The binder covers a mostly helical surface of shikimate kinase from a Calditrichota bacterium, where nonpolar side chains lie among polar and charged ones and short loops expose backbone. The binder is a 71-residue minibinder that meets this surface with two helices.

Target sequence: MKMKRVVLIGFRGVGKSTLAKTLAARLSVPLISTDAQIEAVTGMPISQFVAANGWPKFREIEQSVIAGLPVNEPAVIDCGGGVIENPENMRHLAKHSLIVWVDCEMRLIYQRLSATGDRPLLNEADLQKDIESNYNRRLPLYRQYAQLKVDTTETAPELLAETIIRQLNISDL

Starting binder: QPSEEEEEELRKLRQRMRLIIRIIRNIIENIIDRARSGGGGITRKDIDMLILLMELLEEVVREIRKVLRRR

The predicted pose of the binder on its target:
């Protein structure tokens, strides 16, 4: 039986992509970014796609990309922060997978997102409220779907990857 | 016109086409597996996903044709 996929979920700005790269390298498996696959199938950046087509259309493409992910091959799957909002996505992702919630303290999320200027242009106060609102709304969903939580606040990606690998090995025994 | 730029554009379009086809194939395989496991046949949601992916594929084919006509 082939090793389970590792599915990373978590809010934008938590350091999930860095952990995903480290983990995929340690396991010697492909790294699949669902956001990158969406950009590949649409031929444009997500921000451009959403501006032209709206969020509902983006969620349809996201669902199609996830429904088409290989299930029986080892991989690290790095998901977009909103993936958990559609239960159908999570049903597909749960097949032969260890689902890991990657989190960190809100102050770091805010710090990283305010520095990038990514997505809609909001002033500092409105940006912070938007981040807090979306984080708090999504928090119970991350908790609901995850089998393991890791926190990037003060722990290096290498140590978090080791924790995930230990959990993966336990589930294979 | 630089043929190296056109070759890179075509390479990216072909990669995009191959990815869309792989996603379609995997969705179809999942439908078949579900049916074999007693989970029911093709659903409206399955059809909607496939139609969406076919529309994206048609767009890529049109872009490939444009590049080939310039050559």

All structures and changes in binding here come from a computer model judging predicted interfaces, and none is measured. Each trial makes one swap in the best design so far and is compared with that design.

## Trial 1: I20T

Problem: Is I20T a swap I'd regret ordering, binding-wise?

Solution: Probably; predicted binding gets worse. Ile20, on the binder's first helix, rests against the target's Val41, which threonine only grazes. A smaller, more polar side chain likely covers this greasy spot less well. Ile20 stays.

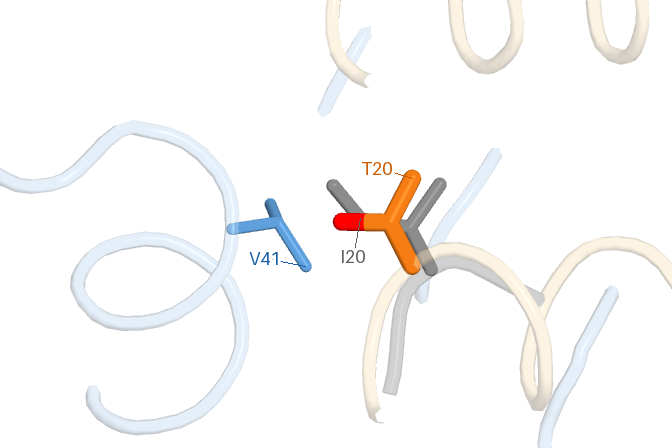
I20T beside the target's Val41, with the old side chain gray, the new one orange and target residues blue. Only one of the repeated predictions is pictured each time, with dashes for its possible hydrogen bonds; the text goes by what most predictions agree on, which may be fewer bonds.

## Trial 2: M49N

Problem: What does M49N do to the binder's affinity for the target?

Solution: It raises the predicted affinity. Met49, on the binder's second helix, lies across the target's Gln63, Ser64 and Ala67. Asparagine concentrates on Ser64, touching it and forming a hydrogen bond. A small amide seems to suit that hydroxyl-bearing residue better than a long nonpolar chain does. M49N is carried forward.

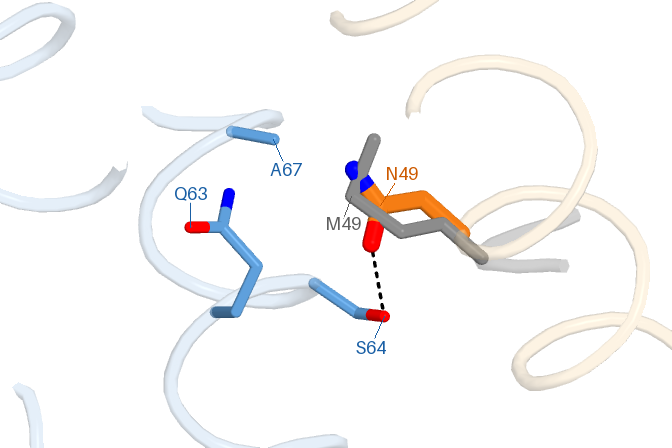
M49N with the target's Gln63, Ser64 and Ala67.

## Trial 3: L56R

Problem: Could you let me know whether L56R is likely to hurt the interaction?

Solution: Yes, the model says it hurts. Leucine and arginine both touch the target's Val41 from the second helix. However, the binder's Arg16 loses its side-on contact with Val41 and its hold on Thr42, bonding instead to the target's Ala40 backbone, while binder Leu19 gains the target's Gln37. A second arginine nearby may unsettle the first. Leu56 stays.

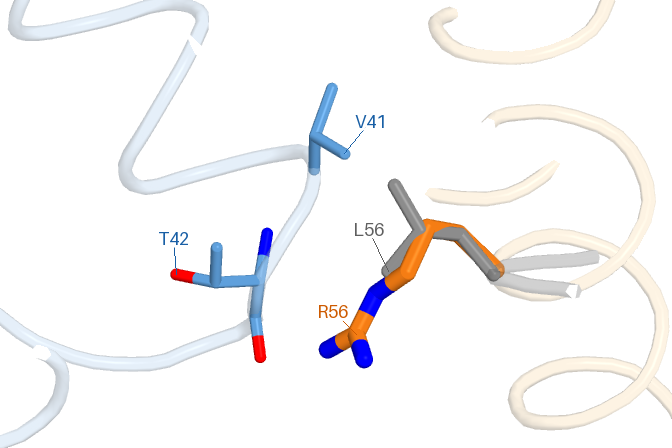
L56R with the target's Val41 and Thr42.

## Trial 4: N26V

Problem: Tell me whether the N26V variant gains or loses affinity.

Solution: It loses a great deal of predicted affinity. Asn26, on the first helix, touches the target's Gly68 and hydrogen-bonds to its backbone. Valine keeps only the touch. Its short, branched shape may fit poorly here, but the contacts alone do not explain so large a drop. Asn26 stays.

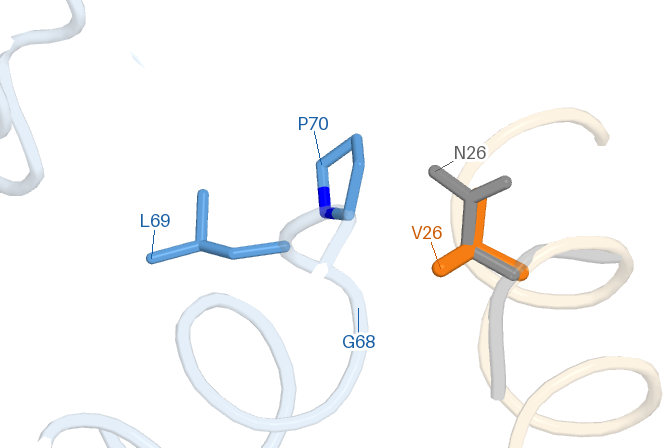
N26V with the target's Gly68, Leu69 and Pro70.

## Trial 5: L52E

Problem: Does L52E make the binder less effective at binding?

Solution: No; it is predicted to be about equally effective. Leu52, on the second helix, lies against the target's Glu60 and Ile61. Glutamate keeps both, reaches Ser64 and forms a salt bridge with Lys57, while binder Asn49 gains a backbone hydrogen bond with Ser64. Repulsion from the target's Glu60 may cancel these gains. The swap is not kept.

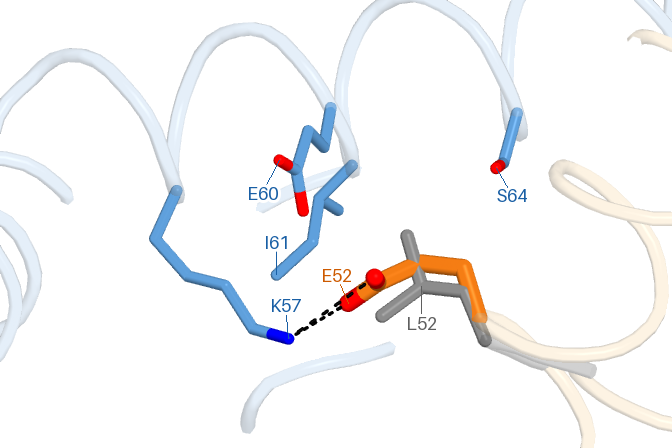
L52E with the target's Lys57, Glu60, Ile61 and Ser64.

## Trial 6: I23G

Problem: Would I regret ordering I23G, as far as binding goes?

Solution: Probably; computed binding gets much worse. Ile23, on the first helix, sits against the target's Val65, whereas glycine just brushes Gly68. The binder's Leu19 also loses the target's Ala40 and Val41, and Arg16 no longer leans on Thr42. Glycine likely leaves a hollow and loosens the helix. Ile23 stays.

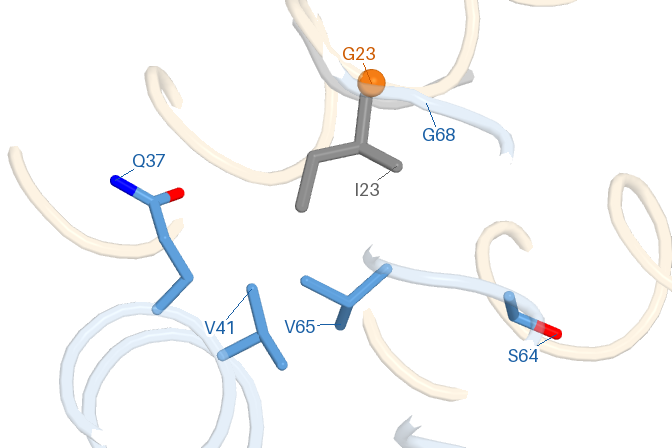
I23G with the target's Gln37, Val41, Ser64, Val65 and Gly68.

## Trial 7: L52N

Problem: How does L52N affect affinity for the target?

Solution: Predicted affinity rises. Asparagine gives up leucine's contact with the target's Glu60, keeps Ile61 and hydrogen-bonds to Ser64. Binder Asn49 again gains its backbone hydrogen bond with that serine. A short, neutral amide plausibly secures these polar contacts without glutamate's charge penalty. L52N joins M49N in the best design so far.

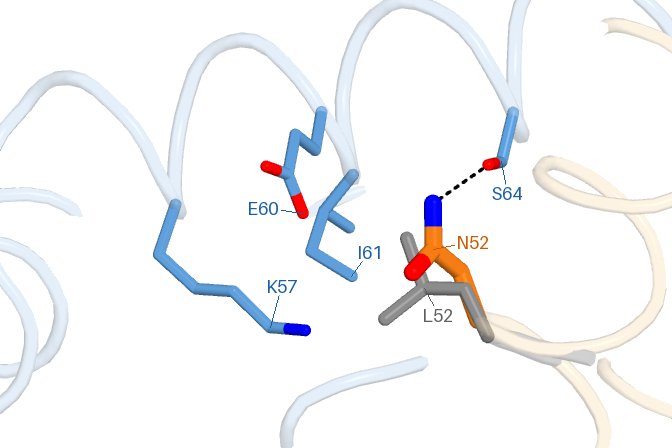
L52N with the target's Lys57, Glu60, Ile61 and Ser64.

## Trial 8: R34E

Problem: If it isn't too much trouble, is R34E likely to harm the interaction?

Solution: No, the modelled interaction stays about the same. Arg34, on the first helix, brings its positive charge near the target's Arg91. Glutamate replaces that pairing with salt bridges to Arg91 and Lys95. Such bridges may be worth little when water competes for the charges. Arg34 stays.

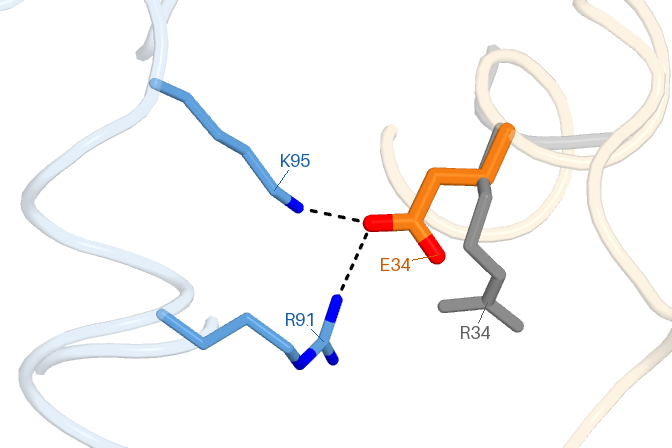
R34E with the target's Arg91 and Lys95.

## Trial 9: K12R

Problem: Tell me whether K12R gains or loses affinity.

Solution: Neither; expected affinity is essentially unchanged. Neither lysine nor arginine makes lasting contact with the target from this first-helix position. Elsewhere, binder Lys45 picks up a salt bridge with the target's Glu88, to no evident benefit. Lys12 stays.

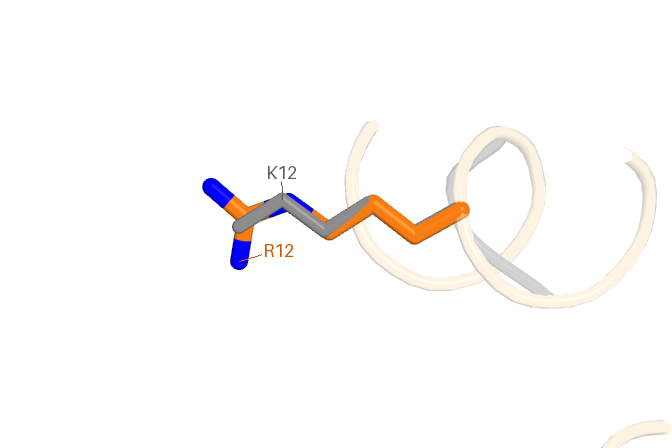
K12R, with no target residue close enough to draw.

## Trial 10: R16H

Problem: Does R16H render the binder less effective?

Solution: Yes, far less effective in the prediction. Arg16, on the first helix, lies along the target's Val41, Thr42 and Gly43, hydrogen-bonding to the backbone of the first two. Histidine only skims Ala40 and Gly43, and binder Asn49 loses its backbone bond with the target's Ser64. The ring is probably too short to replace arginine at this helix end. Arg16 stays.

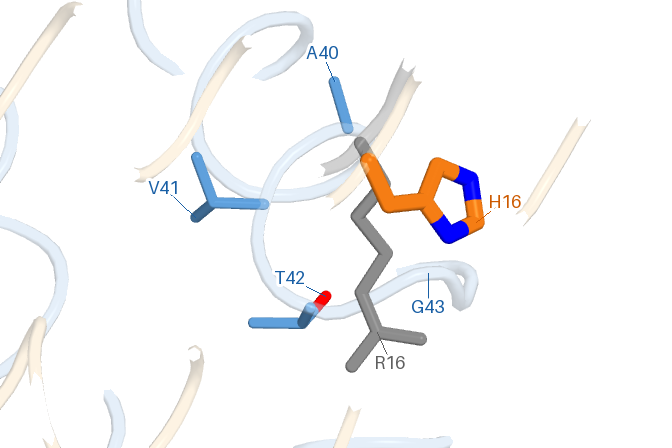
R16H with the target's Ala40, Val41, Thr42 and Gly43.

## Trial 11: L19A

Problem: Is L19A something I'd regret ordering?

Solution: Not really; predicted binding hardly moves. Leu19, on the first helix, touches the target's Ala40 and Val41. Alanine keeps only Ala40, and binder Asn52 slips off the target's Ile61. Leucine's bulk may be dispensable because other binder residues still cover Val41. The swap is not kept.

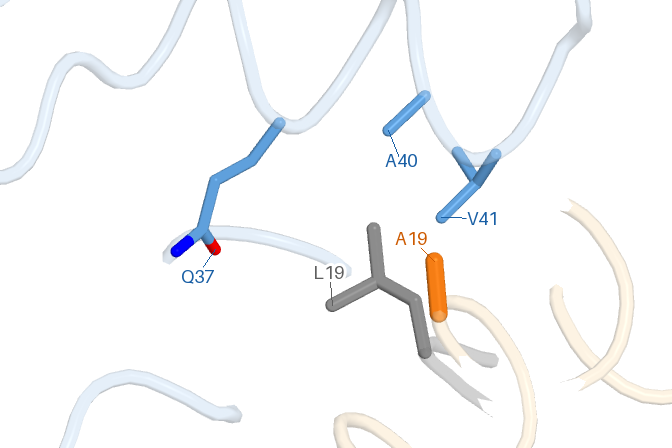
L19A with the target's Gln37, Ala40 and Val41.

## Trial 12: N30Q

Problem: What does N30Q do to affinity?

Solution: Nothing meaningful; computed affinity holds steady. Asn30, on the first helix, hydrogen-bonds to the backbone of the target's Ala67. The longer glutamine keeps that bond and adds bonds to the Leu69 backbone and His92, while binder Arg34 leaves the target's Arg91. The cost of fixing a more flexible chain may offset the additions. Asn30 stays.

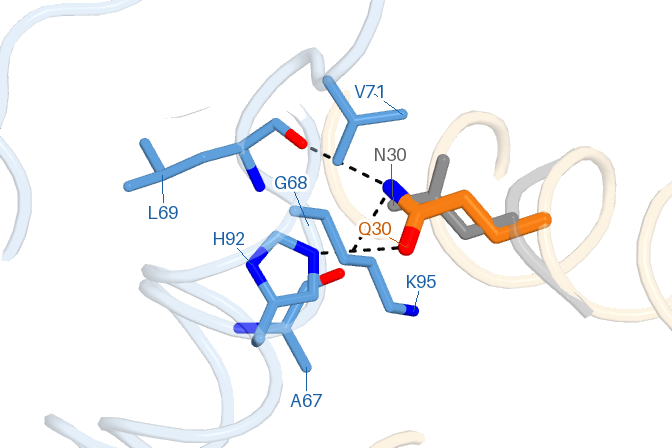
N30Q with the target's Ala67, Gly68, Leu69, Val71, His92 and Lys95.

## Trial 13: N52Q

Problem: Could you tell me whether N52Q is likely to hurt the interaction?

Solution: Yes, it is predicted to hurt. Glutamine retains asparagine's contacts with the target's Ile61 and Ser64, and adds Glu60, bonding to its backbone. But binder Asn49 loses its backbone bond with Ser64, binder Glu55 its salt bridge with the target's Lys57, and binder Leu56 its contact with Ile61. The longer amide appears to disturb its neighbors. Asn52 stays.

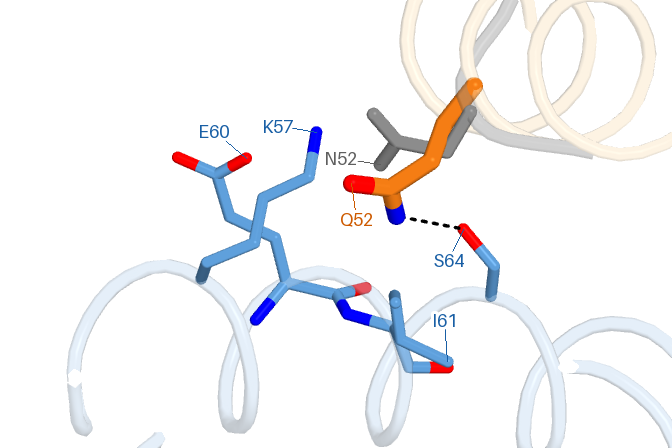
N52Q with the target's Lys57, Glu60, Ile61 and Ser64.

## Trial 14: A35V

Problem: Tell me whether the A35V variant gains or loses affinity.

Solution: Neither; modelled affinity is about the same. At this first-helix position, neither alanine nor valine engages the target consistently, so the added bulk presumably has nothing to act on. Ala35 stays.

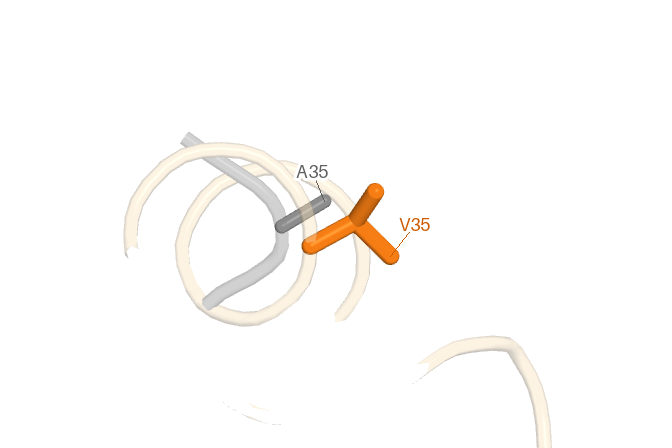
A35V, with no target residue near enough to show.

## Trial 15: N26W

Problem: Does N26W leave the binder less effective at binding?

Solution: No; the model finds it about equally effective. Tryptophan loses asparagine's hydrogen bond but spreads over the target's Gly68 and Pro70, and binder Asn49 gains contact with the target's Ala67. The broad ring may repay the missing bond with surface contact, which valine could not supply. Asn26 stays.

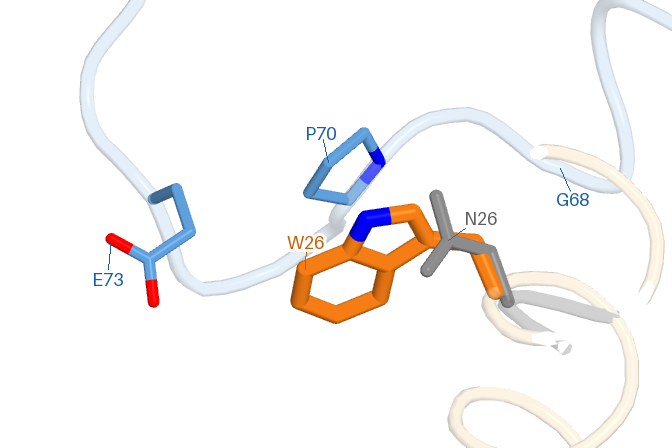
N26W with the target's Gly68, Pro70 and Glu73.

## Trial 16: K45L

Problem: Binding-wise, would I regret ordering K45L?

Solution: Not really; expected binding is about unchanged. Lys45, on the second helix, touches the target's Gln63 and Glu88. Leucine keeps only Glu88, and binder Arg34 moves away from the target's Arg91. The lysine's charge seems to contribute little here. The swap is not kept.

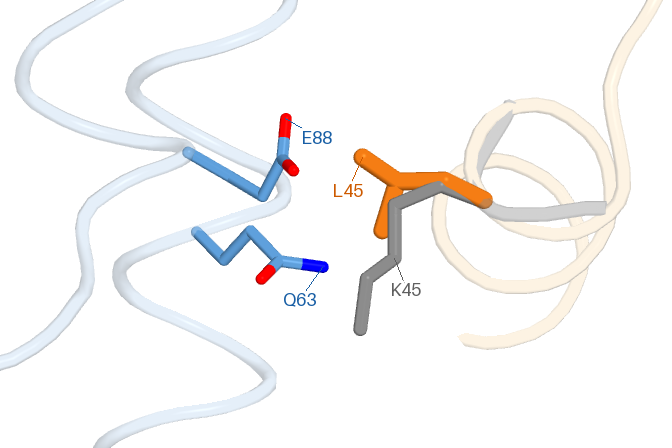
K45L with the target's Gln63 and Glu88.

## Trial 17: R16E

Problem: What does R16E do to the binder's affinity?

Solution: It lowers predicted affinity sharply. Glutamate touches only the target's Val41, losing Thr42, Gly43 and both of arginine's backbone bonds. A carboxylate cannot donate hydrogen bonds, and the carbonyl oxygens at a helix end probably repel it. Arg16 stays.

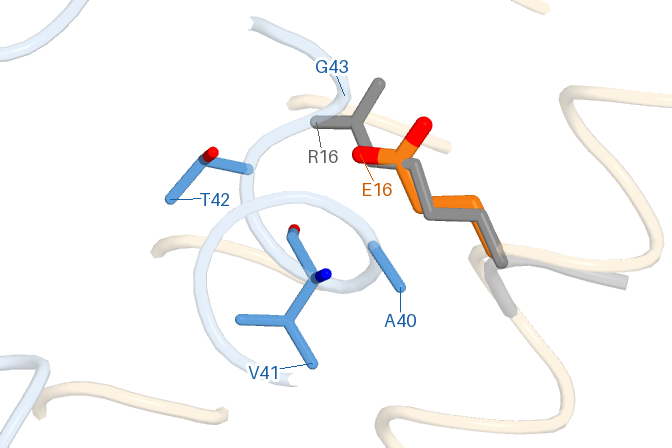
R16E with the target's Ala40, Val41, Thr42 and Gly43.

## Trial 18: R16Y

Problem: Would you let me know whether R16Y is likely to hurt the interaction?

Solution: Yes, it is predicted to hurt badly. Tyrosine rests on the target's Ala40 and Gly43 but makes neither of arginine's backbone bonds. Binder Leu19 loses the target's Ala40, and binder Asn49 its backbone bond with the target's Ser64. All three replacements forfeit arginine's bonds, suggesting that these anchor the binder. Arg16 stays.

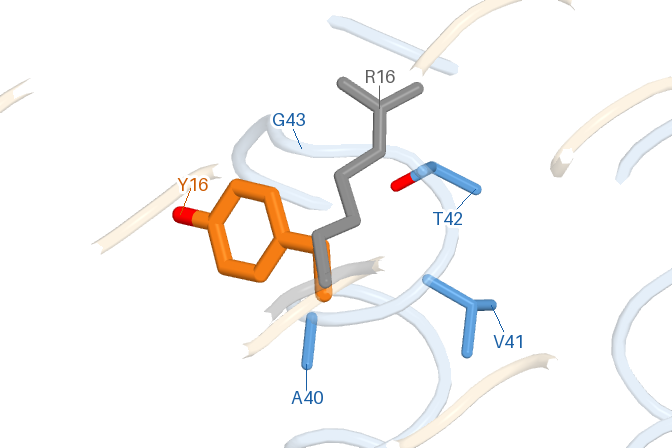
R16Y with the target's Ala40, Val41, Thr42 and Gly43.

## The best design

The best design overall carries M49N and L52N. Its predicted binding is far better than that of the starting binder, and the model is confident in its interface.

Final binder: QPSEEEEEELRKLRQRMRLIIRIIRNIIENIIDRARSGGGGITRKDIDNLINLMELLEEVVREIRKVLRRR

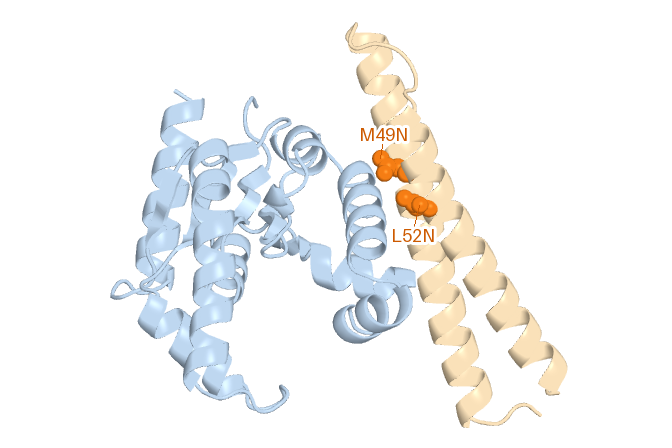
The final complex, with the target pale blue, the binder pale orange and the changed side chains as orange spheres.

## What this target wants

The predictions favor arginine at binder position 16, bonding to the target's Val41 and Thr42 backbone, and sizeable nonpolar side chains at binder positions 20, 23 and 56, covering the target's Val41, Val65 and Ile61. Around the target's Ser64, they favor short, neutral amides at binder positions 49 and 52. Binder position 26, facing the target's Gly68, accepts either a hydrogen-bonding asparagine or a broad tryptophan.

They argue against replacing binder Arg16, shrinking Ile20 or Ile23, or placing valine at 26, glutamine at 52 or arginine at 56. Binder positions 12, 19, 30, 34, 35 and 45 tolerate the swaps tried, and extra salt bridges or hydrogen bonds there bring no clear predicted gain.